Q: Which surface does this nanobody cover on its target, the sulfurtransferase complex subunit TusB from Halobacteria?

Target sequence: MLYLIDEPMADIGLRTAAGDPEAVVVLLQDGVYLTPEIDADLYAVEKDVAVRGVDLPTEIESVSYDAVVELIVENEVKNFA

Starting nanobody: QVQLQESGGGLVQAGGSLRLSCAASGSTSDFLFAGWYRQAPGKQRELVAVIYSDRTKYADSVKGRFTISRDNAKNTVYLQMDSLRPEDTAVYYCNALLYDDYEGLYWGQGTQVTVSS

Predicted complex (target, then binder):
């Protein structure tokens, strides 16, 4: 399941994703400030990271718009943005 | 309850144009993501075009002929289809994600486009 997570809904979104053994998380907008401590594939939108000057930890990979579009098209999506 | 409704389909001669609309009702939130897809009889649904944030992406088969756009004030996404070919004949569907709406992807019911030679 793909989880799109912005900061305002992050507590609910990350708790939901933590219950999914196949979770893929994309942090977007102010969500890129977060450092989730869950066992999931963690991504952050590169434009949102760059605009905010965030240094991503090694466990969070930066992804392009094209990569996010592919994830949305290929997966069932839960939106927390 | 959010609902997506496609319109603008119909019968058109090869080389003609159509403009599809996908209107969201039941919400005033802006589009986070919207996509157009098509399905011909006996084939799998395929991606045609997407808009995500302020970026667009197109299937190679429609590049240069189709244009996706949105009007957030009208809660509507458009697909302008120019230089239509018989191979573009399909049911066209839209889907969308809306900001501040965590129900997941919404899908429309589809609109038929038929391109005659």
């Amino acid at each position: 399941m793909l989880y799109l997570i912005d900061e305002p809904m992050a507590d609910i979104g990350l708790r939901t994703a933590a219950g999914d053994p196949e979770a893929v998380v994309v942090l977007l907008q102010d969500g890129v400030y977060l450092t989730p401590e869950i066992d999931a594939d963690l991504y952050a939108v590169e434009k949102d990271v760059a605009v905010r000057g965030v240094d991503l930890p090694t466990e969070i990979e930066s992804v392009s718009y094209d990569a996010v579009v592919e994830l949305i098209v290929e997966n069932e999506v839960k939106n927390f943005a | 309850q959010v609902q997506l409704q496609e319109s603008g389909g119909g019968l058109v001669q090869a080389g003609g144009s159509l403009r599809l609309s996908c209107a969201a009702s039941g919400s005033t939130s802006d589009f986070l993501f919207a996509g157009w897809y098509r399905q011909a009889p006996g084939k799998q649904r395929e991606l045609v075009a997407v808009i995500y944030s302020d970026r667009t992406k197109y299937a190679d088969s429609v590049k240069g002929r189709f244009t996706i756009s949105r009007d957030n004030a009208k809660n509507t996404v458009y697909l302008q289809m120019d230089s239509l070919r018989p191979e573009d004949t399909a049911v066209y569907y839209c889907n969308a994600l809306l900001y501040d709406d965590y129900e997941g992807l919404y899908w429309g019911q589809g609109t038929q486009v038929t391109v005659s030679s």

A: It covers a helical face and the neighbouring C-terminal stretch. The binder's CDR1 and CDR2 meet the target helix running from Y65 to V73, while CDR3 follows target residues V77 to A81. Numbering is sequential along each chain, with no antibody scheme. All structures and binding outcomes here are computed predictions, not experimental measurements.

Q: What does the replacement Y52→F in the binder's CDR2 do?

A: It is predicted to be tolerated, with no real change, so the starting design remains the running best. Both rings rest against target Y65, V68 and V69, and phenylalanine also reaches I72. The hydroxyl seems dispensable on this hydrophobic patch.

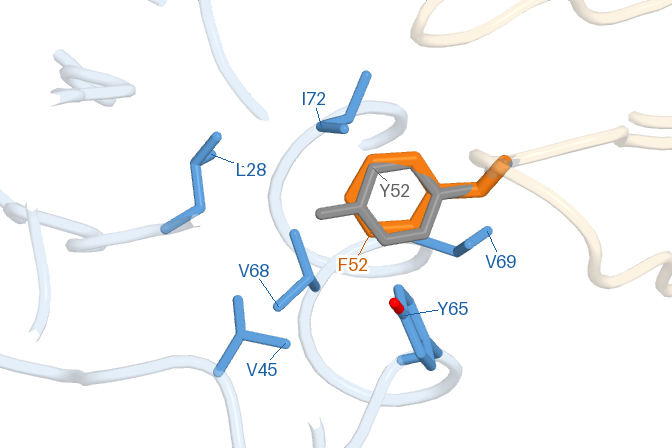
Y52→F, with the old side chain gray, the new one orange, and target residues including Y65, V68, V69 and I72 blue. Each close-up shows one of several predicted models, with close polar atoms joined by dashes; some don't hold up in repeat predictions, and the text doesn't count them.

Q: What about L98→A together with Y102→M, both in CDR3?

A: This variant underperforms in silico and is dropped. Binder position 98 keeps its backbone hydrogen bond to target N79, and methionine meets target M9 and F80 as tyrosine does. Elsewhere, binder Y52 loses target V68, and binder L97 trades target I72 for N79. Neither replacement can be blamed alone.

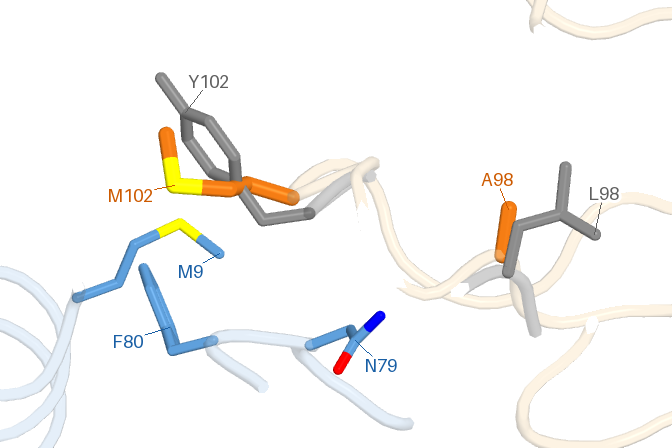
L98→A and Y102→M beside target M9, N79 and F80.

Q: And S53→R in CDR2?

A: It is predicted to boost binding and becomes the running best. Arginine keeps serine's contact with target Y65 and adds a salt bridge to target D48, while binder Y52 gains target I72. A long, positive side chain reaching that carboxylate probably explains the benefit.

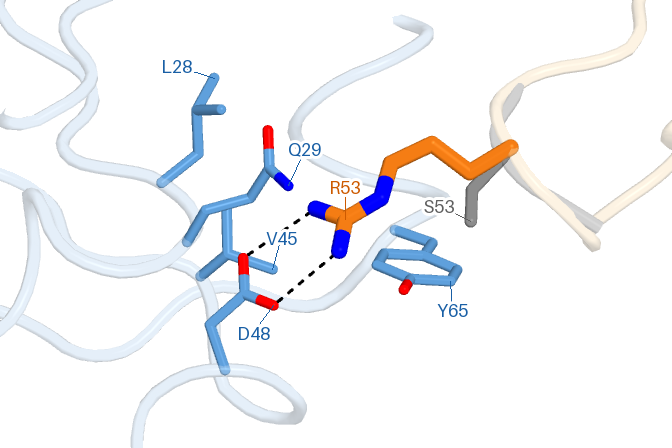
S53→R with target Q29, D48 and Y65.

Q: How does R53→K compare?

A: It is expected to be a much weaker binder. Lysine still lies against target Y65 but forms no bridge to D48. Binder D54 also loses its salt bridge to target K47, and binder L105 leaves target I72. Charge alone appears insufficient; arginine's reach and broad guanidinium group may matter.

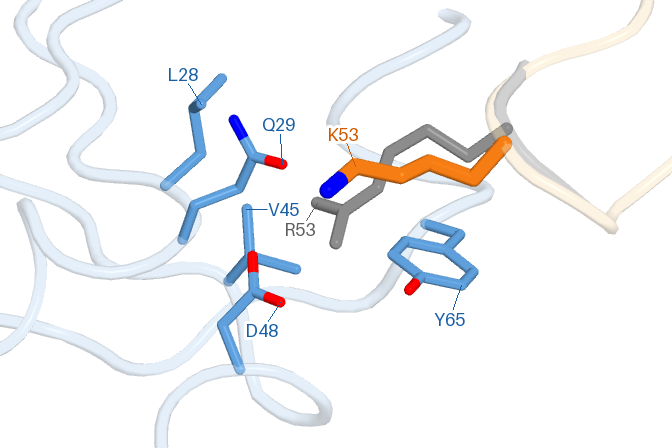
R53→K with target Q29, D48 and Y65.

Q: Suppose R53→K comes with L98→F in CDR3?

A: The pair is predicted to diminish binding, so R53 stays. Lysine hydrogen-bonds to target Q29 instead of bridging to D48, and phenylalanine preserves the backbone bond to target N79. Binder Y52 and L105 both lose target I72, and L105 also loses target V77. The setback is smaller than with lysine alone, though phenylalanine makes no new contact to explain that.

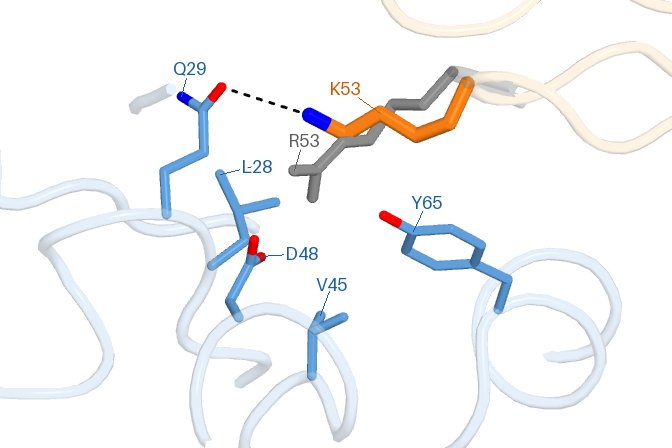
R53→K in the paired variant, near target Q29, D48 and Y65.

Q: What happens with R55→Q in CDR2 plus Y99→V in CDR3?

A: The combination is predicted to be severely damaging and is discarded. Glutamine stays against target Y65 but gives up arginine's salt bridge to D66. Tyrosine only grazes target Q29 and A81, and valine grazes just A81. Binder D54 and L105 also part from target K47 and I72, respectively. Lost charge pairing may contribute, but the two replacements cannot be separated.

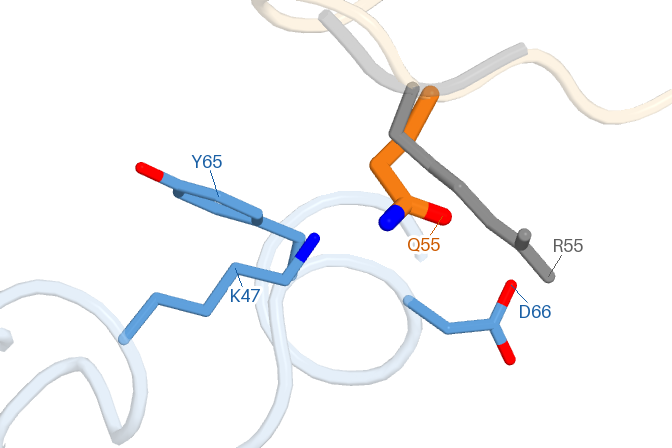
R55→Q near target K47, Y65 and D66.

Q: How does L97→I in CDR3 fare?

A: It outperforms the running best in silico and is carried forward alongside R53. Isoleucine retains leucine's contacts with target I72 and V77 and adds N79, although binder L105 loses target I72. Branching nearer the backbone plausibly fits this target strand better.

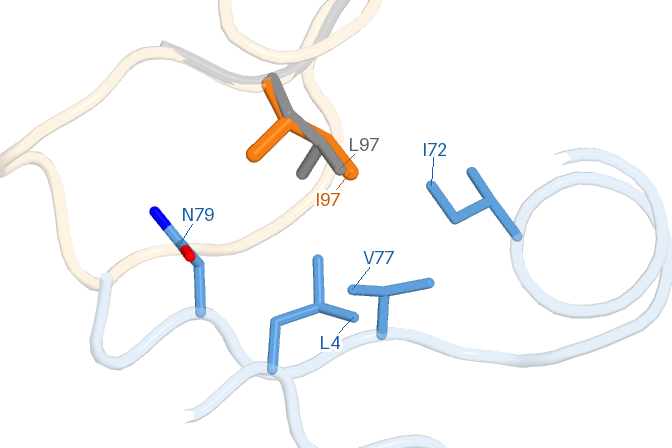
L97→I among target L4, I72, V77 and N79.

Q: What about R55→M combined with Y99→W?

A: This variant is expected to be a stronger binder, and both replacements join the running best. Methionine lies along target Y65, D66 and V69, while binder K57 takes over the salt bridge to target D66. Tryptophan settles against target L28, Q29 and A81, where tyrosine makes only glancing contact. Fuller packing with D66 still paired is a likely reason, though the credit cannot be divided.

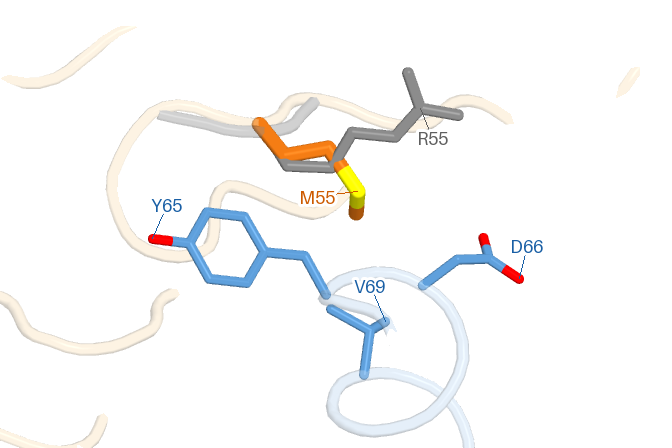
R55→M with target Y65, D66 and V69.

Q: What does R53→D do in CDR2?

A: It is predicted to diminish binding sharply. Aspartate keeps the packing and hydrogen bond that arginine now has with target Y65, but the D48 bridge disappears. Binder Y52, D54 and M55 lose target I72, K47 and D66, respectively. A negative charge near target D48 may unsettle the loop through repulsion.

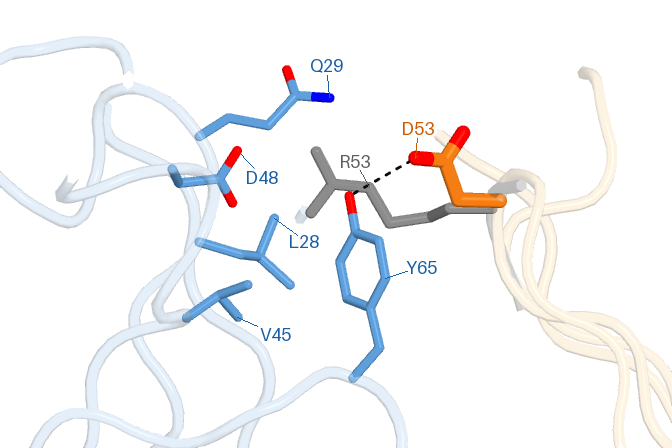
R53→D near target V45, D48 and Y65.

Q: And K57→R, further along CDR2?

A: The replacement is predicted to be neutral, so lysine stays. Either side chain touches target D66 and forms salt bridges with D66 and E70. This acidic pair seems content with either positive group.

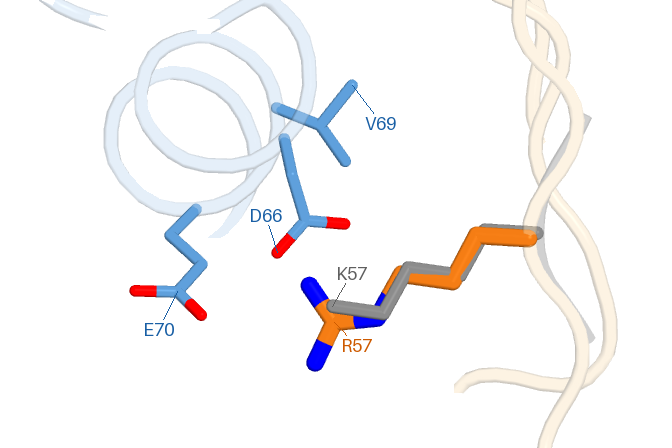
K57→R beside target D66, V69 and E70.

Q: How about W99→R in CDR3?

A: This variant underperforms badly in silico. Arginine makes a salt bridge to target D6 and a hydrogen bond to Q29, and still touches A81. However, tryptophan's packing against target L28 and Q29 goes, and binder I97 loses target V77. The new polar links apparently cannot make up for a broad ring.

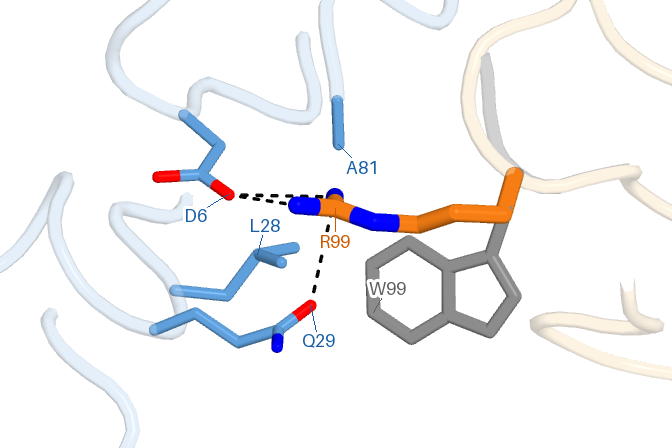
W99→R with target D6, L28, Q29 and A81.

Q: What comes of L98→P next door?

A: It is predicted to be highly damaging. The backbone hydrogen bond to target N79 survives, and binder I97 loses target V77, which hardly explains so large an effect. Proline restricts backbone geometry and may strain this part of CDR3.

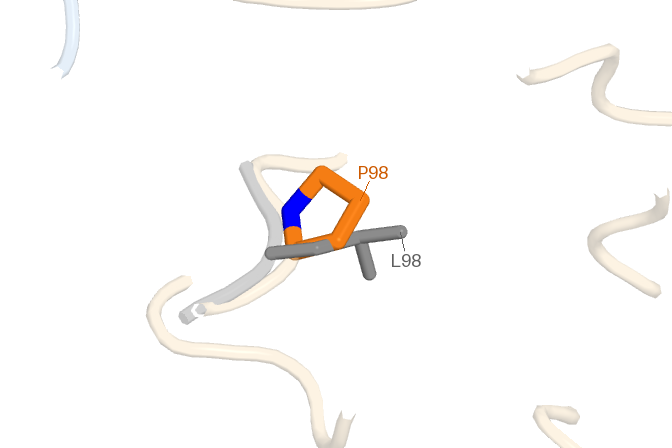
L98→P, with no target residue close enough to be drawn.

Q: And D100→L, also in CDR3?

A: It is predicted to be tolerated, without benefit, and the running best is unchanged. Both residues hydrogen-bond to target A81 backbone to backbone, an interaction that needs no particular side chain.

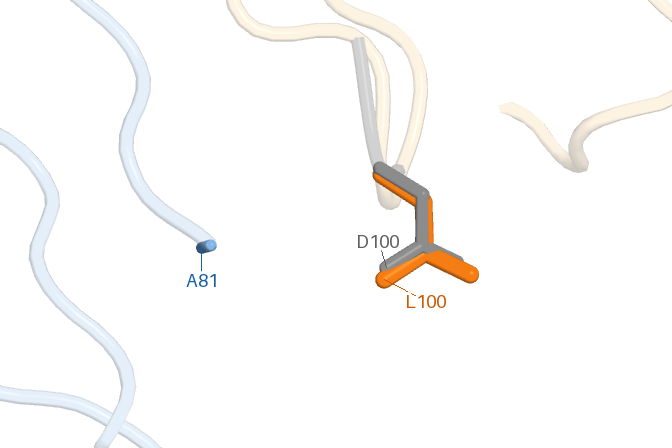
D100→L beside target A81.

Q: What if CDR2 takes Y52→D and R53→M together?

A: A far weaker binder is expected. Aspartate keeps target Y65 and V69 but loses V68 and I72. Methionine finds no stable partner, forfeiting arginine's links to target D48 and Y65, and binder M55 slips off target Y65 and V69. A charge on the hydrophobic patch and a missing salt bridge could both contribute.

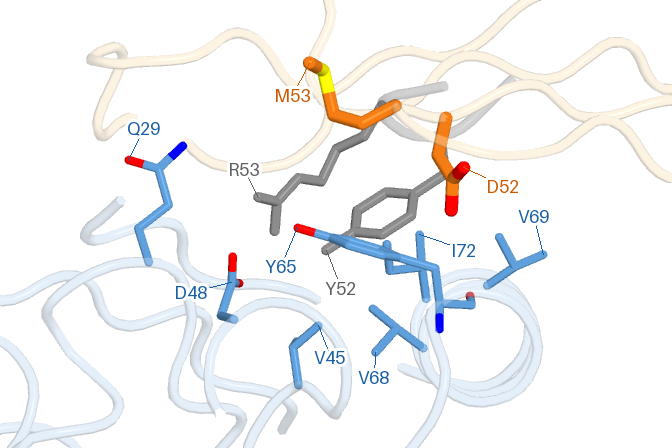
Y52→D and R53→M with target D48, Y65, V68, V69 and I72.

Q: How does F33→P in CDR1 turn out?

A: It is predicted to diminish binding greatly. Phenylalanine covers target V69 and I72, whereas the proline variant cannot be placed reliably on the target, so its contacts are unknown. Losing the ring, distorting the backbone, or both may be responsible.

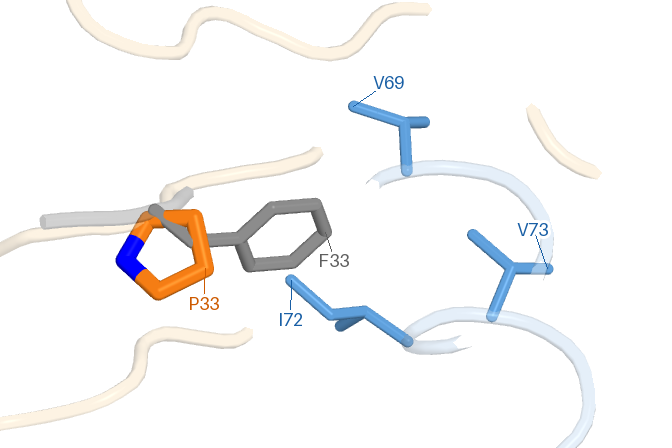
F33→P laid onto the earlier design's pose, near target V69, I72 and V73.

Q: What about D100→F in CDR3?

A: It performs about the same in silico, so aspartate is retained. The main-chain hydrogen bond to target A81 persists and the ring gains no contact, again suggesting that this side chain matters little.

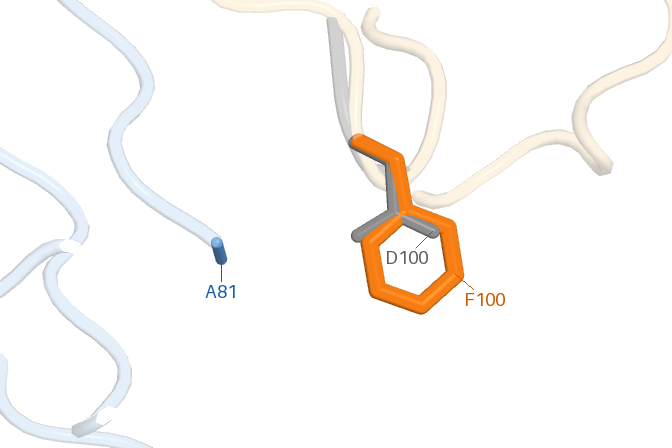
D100→F beside target A81.

Q: And R53→S, restoring the starting residue in CDR2?

A: The reversal is predicted to be very damaging, and arginine stays. Serine still touches target Y65 but loses the hydrogen bond to it and the salt bridge to D48. Binder Y52 also loses target I72. The other retained replacements do not appear to make arginine redundant.

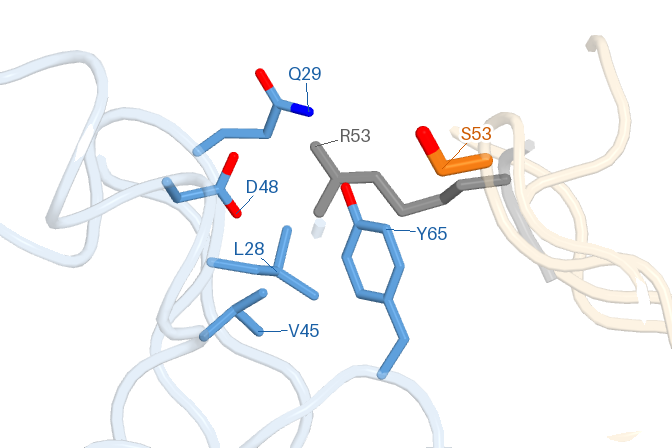
R53→S with target Q29, D48 and Y65.

Q: Which design is best overall?

A: The one carrying S53→R, R55→M, L97→I and Y99→W. It is expected to be a much stronger binder than the starting nanobody, and its interface is predicted with confidence.

Final sequence: QVQLQESGGGLVQAGGSLRLSCAASGSTSDFLFAGWYRQAPGKQRELVAVIYRDMTKYADSVKGRFTISRDNAKNTVYLQMDSLRPEDTAVYYCNAILWDDYEGLYWGQGTQVTVSS

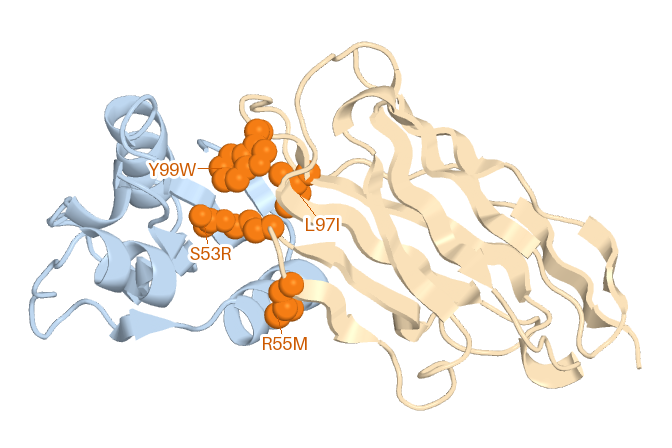
The whole final complex, with the target pale blue, the binder pale orange and the side chains that differ from the start as orange spheres.

Q: What does this target want from a binder?

A: The predictions favor hydrophobic cover over the target helix at Y65, V68, V69, I72 and V73. Binder F33 and an aromatic residue at 52, either tyrosine or phenylalanine, supply it along with V50 and framework L47. Around that patch they favor complementary charges: arginine specifically at binder 53 for target D48, and lysine or arginine at binder 57 for target D66 and E70. Binder D54 pairs with target K47, though no variant replaces it.

Along the target's C-terminal stretch, they favor isoleucine over leucine at binder 97 and a CDR3 backbone that hydrogen-bonds to target N79 and A81, with binder Y102 resting on target M9 and F80. Binder W99, facing target L28, Q29 and A81, is favored together with binder M55 on the helix. Binder position 100 accepts aspartate, leucine or phenylalanine.

In the binder, the predictions argue against proline at 33 or 98, arginine at 99, and lysine, aspartate or serine at 53. They also disfavor Y52→D with R53→M, R55→Q with Y99→V, and L98→A with Y102→M, each judged only as a pair.